A nanobody against a DUF4394 domain-containing protein

The target is a DUF4394 domain-containing protein from Euryarchaeota archaeon SM23-78.

Target sequence: MVVVAIDSSNIPRFLLTDANGVLQTFIPGINIATSGNVAVGVASTNVLAANANRRFAVFVNDSAAIIYLFFGTPAVLNQGIRLNALGGAYEINQTCLYTGQVTAIATAVGSNLTVTEG

Starting nanobody, numbered sequentially along the chain: QVQLQESGGGLVQAGGSLRLSCAASGSTISNYDAGWYRQAPGKEREFVAAIASDGSTNYADSVKGRFTISRDNAKNTVYLQMNSLKPEDTAVYYCAVIRPGYPSSYYWGQGTQVTVSS

Backbone model:
């Protein structure tokens, strides 16, 4: 019995191994990322638009207030993902790859959230 | 650019009331979130109250039930009504505004002194 993969054109392909028969797999690296910041309001604030091509995102609370992240809308105080003041962080990655809109809400005015997306 | 000018501070006896005003110029702040902070001598600046552009409010636990934040968009002004004042409310009070969802839209006033005597 031979195991094959089928490509996006429905063509069967043999799996590539090295000289010792070890299966060669590759997860492409990320070579483009966008970093910025957003002021988070005391009502639900859009902080990252939906992006079907998202491979990761990192959020860091760069403020003295508490920020709550929410997957979707609206963000509500004391719900979702709490980012403690001065360095609370969350990462969207391959273990839970959420590609939708992210919103946030802060406990005080002057809240700053740094956002990196790739 | 937004310039903020606080007024209404002064000396008051414990149990008294003051109303602080924060007049904005340079741009309309109706789409901004606004807030009040205070800083007592030798202490870090702390959050007092915030009001979103949609009118929703949030307060520090130490002032709930005694302070009320409001806004008058026609006058481009934010208010803090302070009732039942205590000596521990003595501080310089600062107004701040942010434009939620945008970087670099963060403005502070110069502060107004509030002193509550026993």
């Amino acid at each position: 019995m031979v195991v094959v993969a089928i490509d996006s054109s429905n063509i069967p392909r043999f799996l590539l191994t090295d000289a010792n028969g070890v299966l060669q797999t590759f997860i492409p690296g990320i070579n483009i990322a966008t970093s910025g910041n957003v002021a988070v309001g005391v009502a639900s604030t859009n902080v990252l638009a939906a992006n079907a091509n998202r491979r990761f995102a990192v959020f860091v609370n760069d403020s003295a207030a508490i920020i709550y992240l929410f997957f979707g809308t609206p963000a509500v105080l004391n719900q979702g993902i709490r980012l403690n003041a001065l360095g609370g962080a969350y990462e969207i990655n391959q273990t839970c790859l959420y590609t939708g809109q992210v919103t946030a809400i802060a406990t005080a005015v002057g809240s700053n959230l740094t956002v990196t997306e790739g | 650019q937004v310039q903020l000018q606080e007024s209404g501070g002064g000396l008051v006896q414990a149990g008294g009331s003051l109303r602080l005003s924060c007049a904005a110029s340079g741009s309309t702040i109706s789409n901004y979130d606004a807030g009040w902070y205070r800083q007592a001598p030798g202490k870090e600046r702390e959050f007092v109250a915030a009001i979103a552009s949609d009118g929703s409010t949030n307060y520090a636990d130490s002032v709930k039930g005694r302070f009320t934040i409001s806004r008058d968009n026609a006058k481009n002004t934010v208010y803090l009504q302070m009732n039942s004042l205590k000596p521990e409310d003595t501080a310089v009070y600062y107004c701040a505004v942010i434009r939620p969802g945008y970087p670099s839209s963060y403005y502070w006033g110069q502060g107004t002194q509030v002193t509550v005597s026993s």

All the structures and effects here come from computation, not experiment.

We begin with A96N and P100V, both in the nanobody's CDR3. The starting design has no reliable pose, so we cannot say what either old residue touches. With that design as the baseline, the pair lowers predicted affinity. The mutant has no reliable pose either, which leaves the loss unexplained.

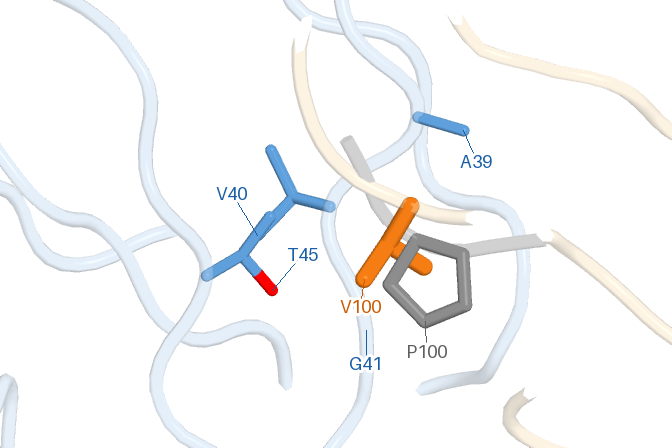
P100V near target A39, V40, G41 and T45, with the old side chain gray, the new one orange and target residues blue. Here and below, any dashes link polar atoms that lie close in one sampled model; the description keeps to bonds found in a majority of the models.

Next come A34Q and G35S, enlarging two small CDR1 residues whose contacts are likewise unknown. After these mutations, the binder is predicted to bind about as before. Q34 finds no steady partner and S35 only grazes the target's V109, apparently too little to matter. We keep the starting sequence as our working design.

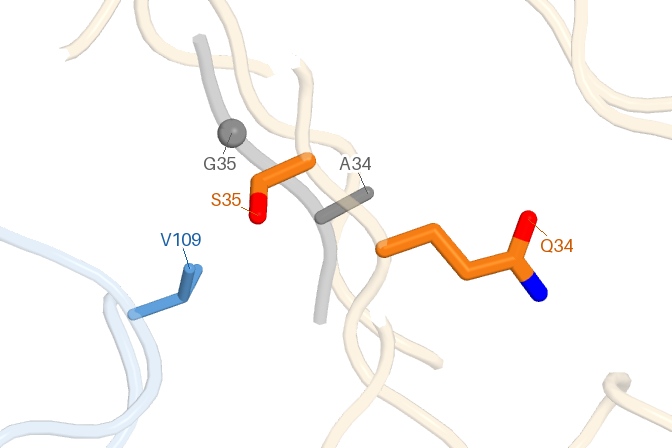
A34Q and G35S with target V109.

Now we put serine at two positions with no established contacts, A52S in CDR2 and I98S in CDR3. Predicted binding deteriorates versus the working design. The pose remains uncertain, and we cannot divide the blame between the two.

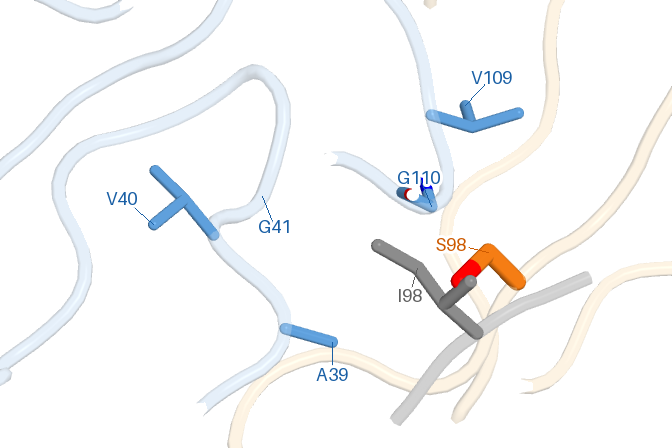
I98S near target A39, V40, G41, V109 and G110.

P100I and Y102M replace two CDR3 rings, again without known partners, with more flexible hydrophobic side chains. Against the same baseline, they lower predicted affinity. Both mutants lacking P100 have fared worse, but each carries a second mutation and neither gives a pose we can trust.

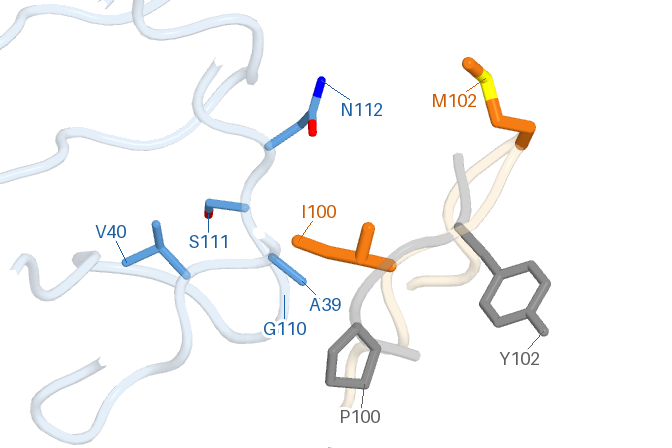
P100I and Y102M near target A39, V40, G110, S111 and N112, with the old binder laid onto the new pose.

T28S removes a methyl group from a CDR1 residue we cannot yet place against the target. After T28S, the binder is expected to bind much as it did. The serine makes no consistent contact, suggesting that it lies outside the interface, and we keep threonine.

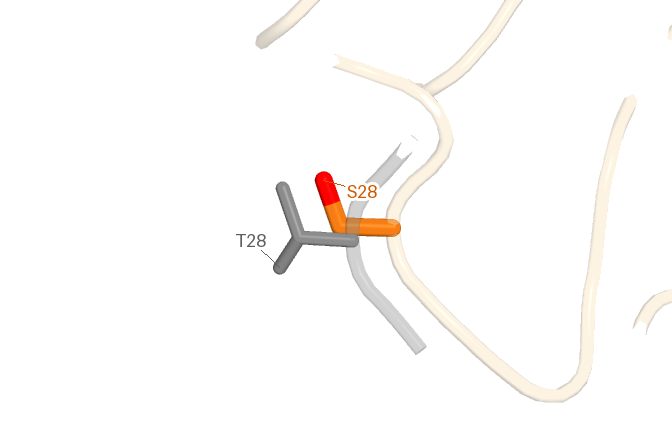
T28S, with no target residue close enough to be drawn.

Y106N exchanges a large CDR3 aromatic, its contacts also undefined, for a small amide. Modelled binding improves over the working design. N106 lightly touches the target's G110. Glycine leaves its backbone exposed, so a compact polar neighbor may fit better than a bulky ring. We carry Y106N forward.

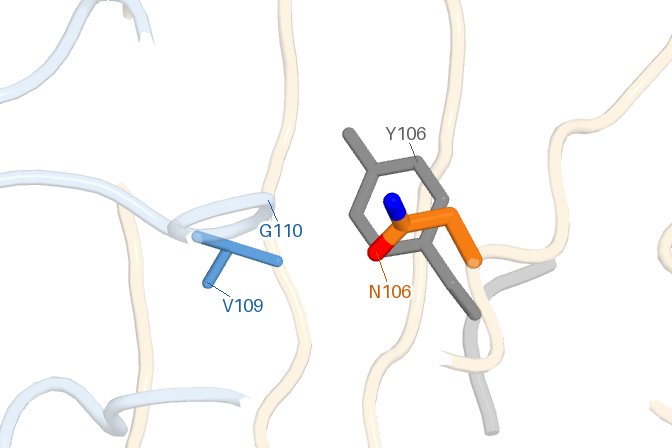
Y106N beside target V109 and G110.

Staying in CDR3, we make A96I and S104L. The nanobody's A96 just reaches the target's V109, while S104 hydrogen-bonds to the target's N37 and N112. With the working design as the baseline, the pair raises predicted affinity greatly. I96 now presses against V109, and L104 lies against the target's A39, G110 and N112.

The neighbors rearrange too. The nanobody's F47 and A50 close in on V109, its I98 moves from V109 to G110, and its D33 loses packing against the target's V42. Better burial of the hydrophobic V109 is a plausible reason for the gain, though we cannot credit either mutation alone. Both join the working design.

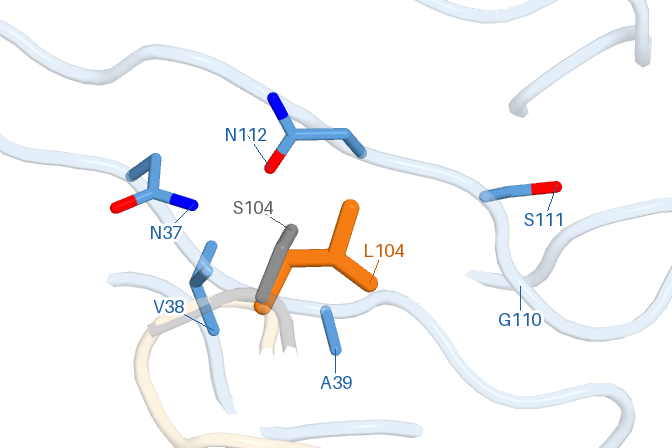
S104L among target N37, V38, A39, G110, S111 and N112.

In CDR1, D33T replaces an aspartate that hydrogen-bonds to the backbone of the target's V42. After D33T, the binder is predicted to bind far more loosely. The model no longer settles on a pose. Threonine can form hydrogen bonds, but it is shorter, branched and uncharged, and probably cannot reproduce this one.

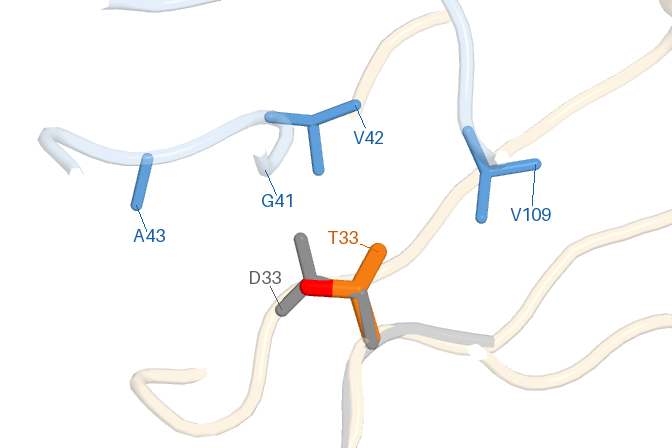
D33T laid onto the earlier pose, near target G41, V42, A43 and V109.

G101P changes a CDR3 glycine whose backbone hydrogen-bonds to the backbone of A39, on a target strand. Predicted binding deteriorates sharply, and the pose becomes unreliable. Proline restricts the backbone, lacks an amide hydrogen and adds bulk, any of which could upset such close pairing.

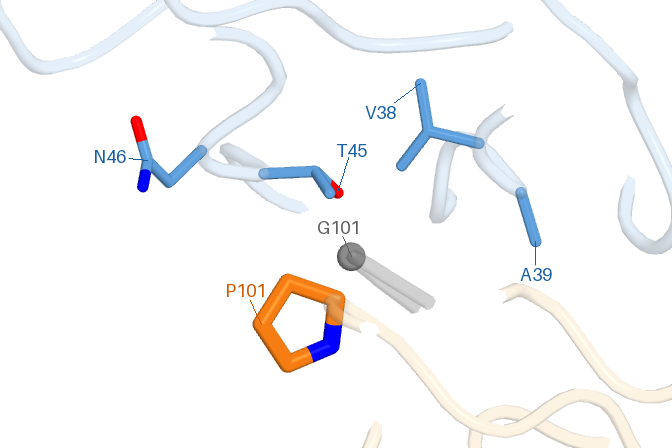
G101P laid onto the earlier pose, near target V38, A39, T45 and N46.

Now take L104S with N106L. The nanobody's L104 rests against target A39, G110 and N112, and N106 brushes G110. The pair keeps predicted affinity at about baseline. S104 hydrogen-bonds to N112 and, through backbone atoms, to the target's N37 and A39. Meanwhile L106 fits against G110, and the nanobody's I98 gains contact with A39. These contacts may make up for the lost leucine, so L104 does not look indispensable. The working design is unchanged.

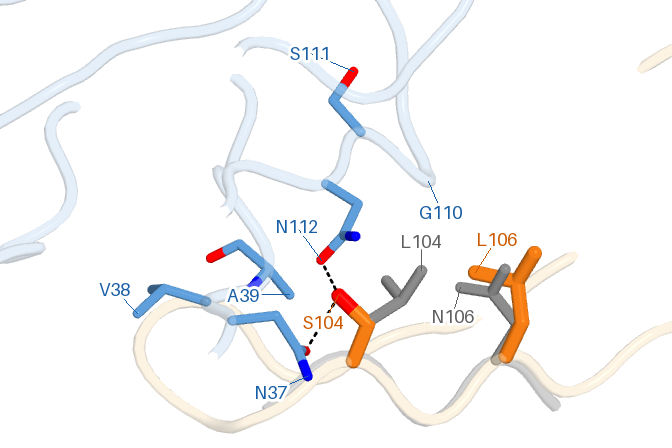
L104S and N106L with target N37, V38, A39, G110, S111 and N112.

G35Y puts an aromatic ring on a CDR1 glycine that just meets the target's V109. After G35Y, the binder is expected to bind much more loosely. No dependable pose survives. Serine was tolerated here in the starting design, alongside A34Q, so the likely problem is size, with tyrosine filling space that V109 needs.

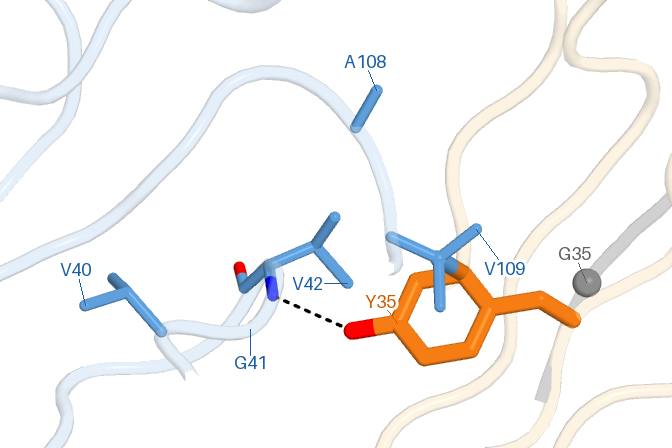
G35Y near target V40, G41, V42, A108 and V109.

In CDR2, A52I enlarges an alanine in light contact with the target's V42 and A43. Computed binding deteriorates severely versus the working design, and the nanobody cannot be placed with confidence. Even next to hydrophobic partners, a branched side chain needs room, and this spot may offer little.

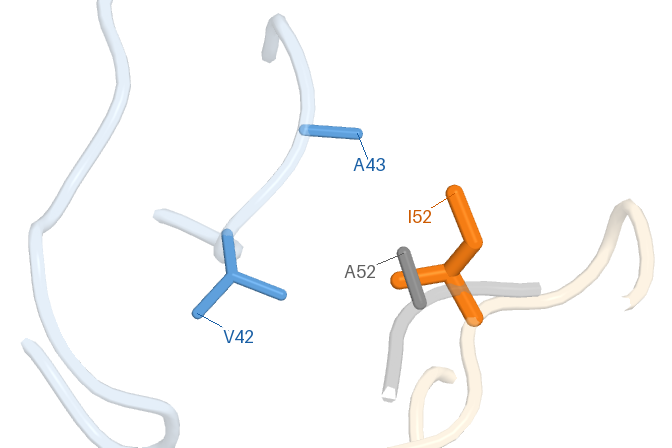
A52I beside target V42 and A43.

I98Y and G101Y bring two tyrosines into CDR3, where I98 sits against the target's G110 and G101 pairs with its A39. Together they lower predicted affinity drastically. The pose is lost. Crowding seems likely, but either ring could be responsible.

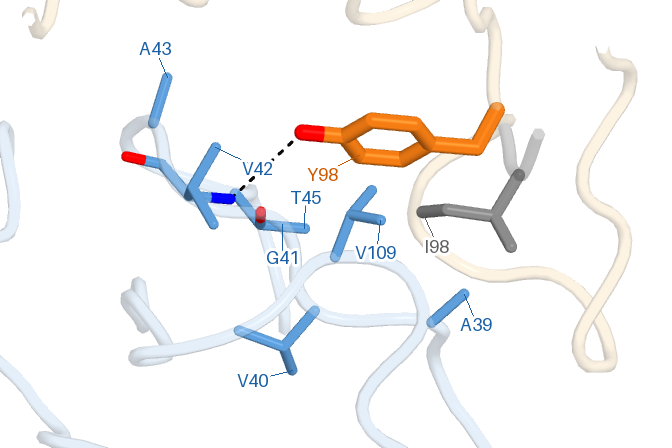
I98Y near target A39, V40, G41, V42 and V109.

G101E changes that same glycine alone, again at the backbone bond to the target's A39. After G101E, the binder is predicted to bind far more weakly, and it has no settled pose. Glutamate keeps the amide hydrogen that proline lacks. Taken together, the three replacements suggest that this position needs glycine's tiny size or its backbone freedom.

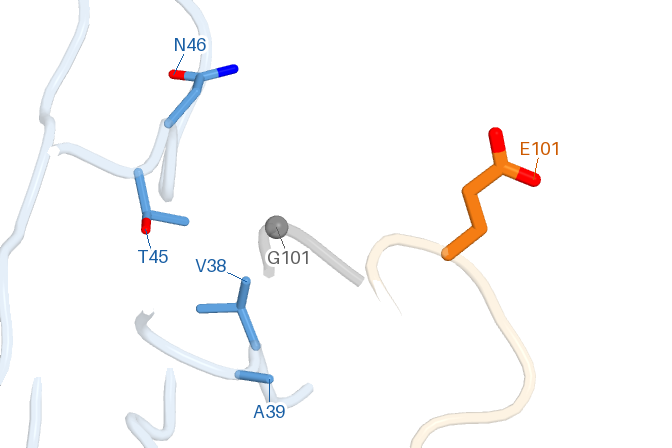
G101E laid onto the earlier pose, near target V38, A39, T45 and N46.

D54E lengthens an acidic CDR2 residue that skims the target's A43. Predicted binding holds steady. Glutamate makes the same faint contact, as we might expect at the rim of an interface, where extra length can point into solvent. We keep aspartate.

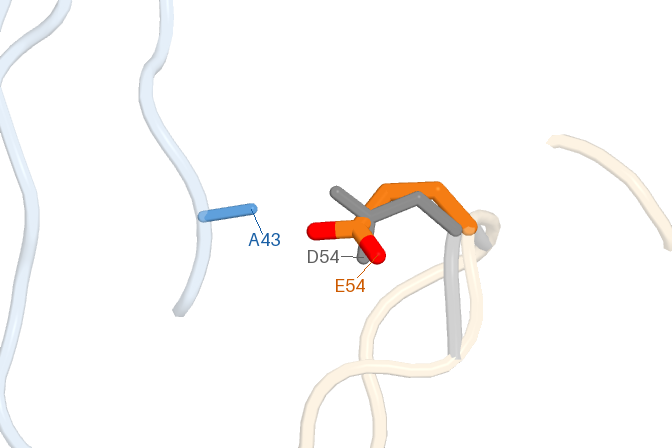
D54E beside target A43.

P103I replaces a CDR3 proline lying lightly along the target's N37, V38 and A39. Relative to the working design, it lowers predicted affinity a great deal, leaving no trustworthy pose. Such light contacts hardly explain the loss, so the proline may serve mainly to shape the loop.

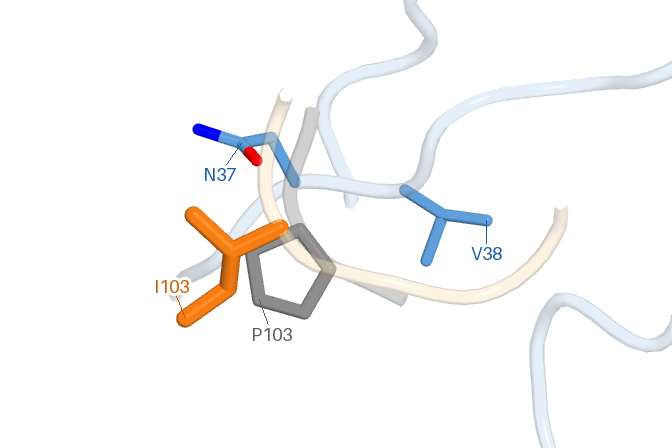
P103I beside target N37 and V38.

We return to I98S, this time alone and in the current working design, where the isoleucine leans on the target's G110. After I98S, the binder is predicted to bind more tightly. S98 only brushes the target's A39, V109 and G110, and the nanobody's F47 loses its packing with V109. But its N106 now nestles against G110 and hydrogen-bonds to that residue's backbone. The smaller side chain may let the loop settle closer. We keep I98S, and note that the earlier loss, with A52S and in a different background, was a poor guide to this result.

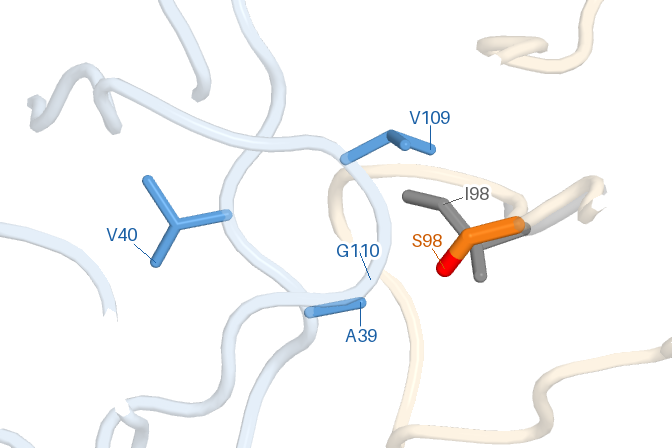
I98S with target A39, V40, V109 and G110.

S98G removes that small side chain, which lightly touches target A39, V109 and G110. Modelled binding deteriorates versus the working design. G98 grazes only V109, and while the nanobody's D33 regains packing with target V42, its A50 loses packing with V109. Glycine may leave a gap or make the loop too flexible.

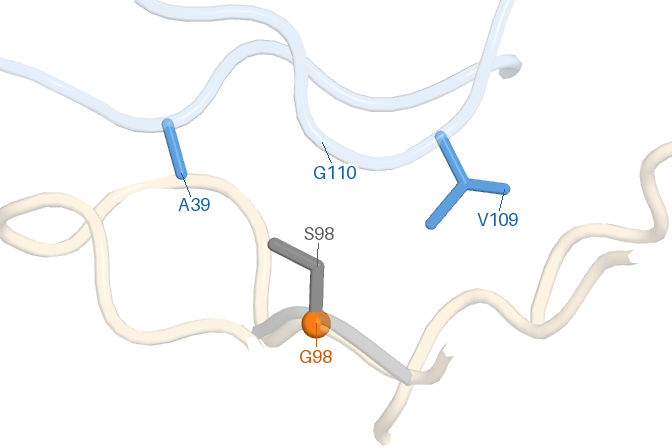
S98G with target A39, V109 and G110.

S98P puts a ring in place of the same serine, with its light contacts to target A39, V109 and G110. With the working design as the baseline, it lowers predicted affinity steeply, and the pose is no longer dependable. Proline probably forces an unsuitable backbone shape, so small size alone is not enough here.

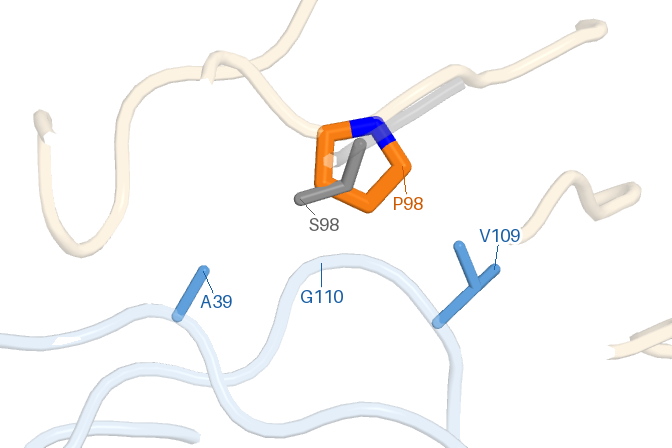
S98P laid onto the earlier pose, near target A39, V109 and G110.

The best design overall therefore carries A96I, I98S, S104L and Y106N. It is predicted to bind far better than the start, with a confidently modelled interface.

Final sequence: QVQLQESGGGLVQAGGSLRLSCAASGSTISNYDAGWYRQAPGKEREFVAAIASDGSTNYADSVKGRFTISRDNAKNTVYLQMNSLKPEDTAVYYCIVSRPGYPLSNYWGQGTQVTVSS

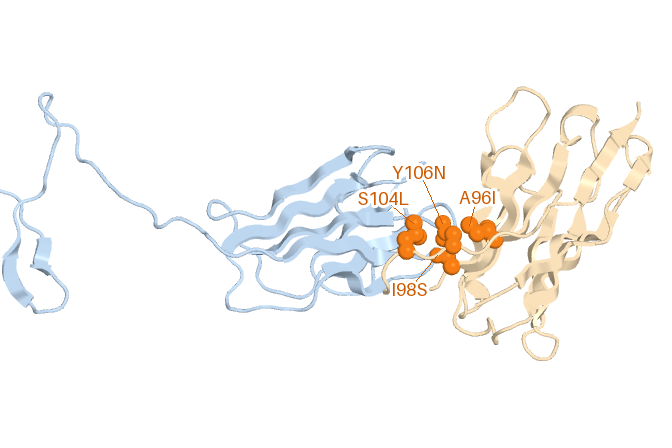
The final complex, with the target pale blue, the nanobody pale orange and the side chains that differ from the start as orange spheres.

So what does this target want? The predictions favor a snug hydrophobic enclosure for its V109, supplied by the nanobody's I96, A50, D33 and framework Y37, with F47 against the neighboring target A108. They also favor hydrogen bonds to exposed target backbone: from the nanobody's D33 to V42, Y37 to V109, N58 to T107 and N106 to G110. In CDR3, the backbones of G101 and Y102 pair with the target's A39, while P100 rests against its G41 and T45.

On the nanobody, the predictions favor aspartate at 33, glycine at 101, proline at 103, small residues at 35 and 52, and serine at 98. There is more latitude at 28 and 54, and at 104 and 106, where leucine with asparagine did about as well as serine with leucine while I98 was present. What to avoid is bulk where the two chains approach closely, glycine or proline at 98, and anything that disturbs the backbone pairing with the target's A39.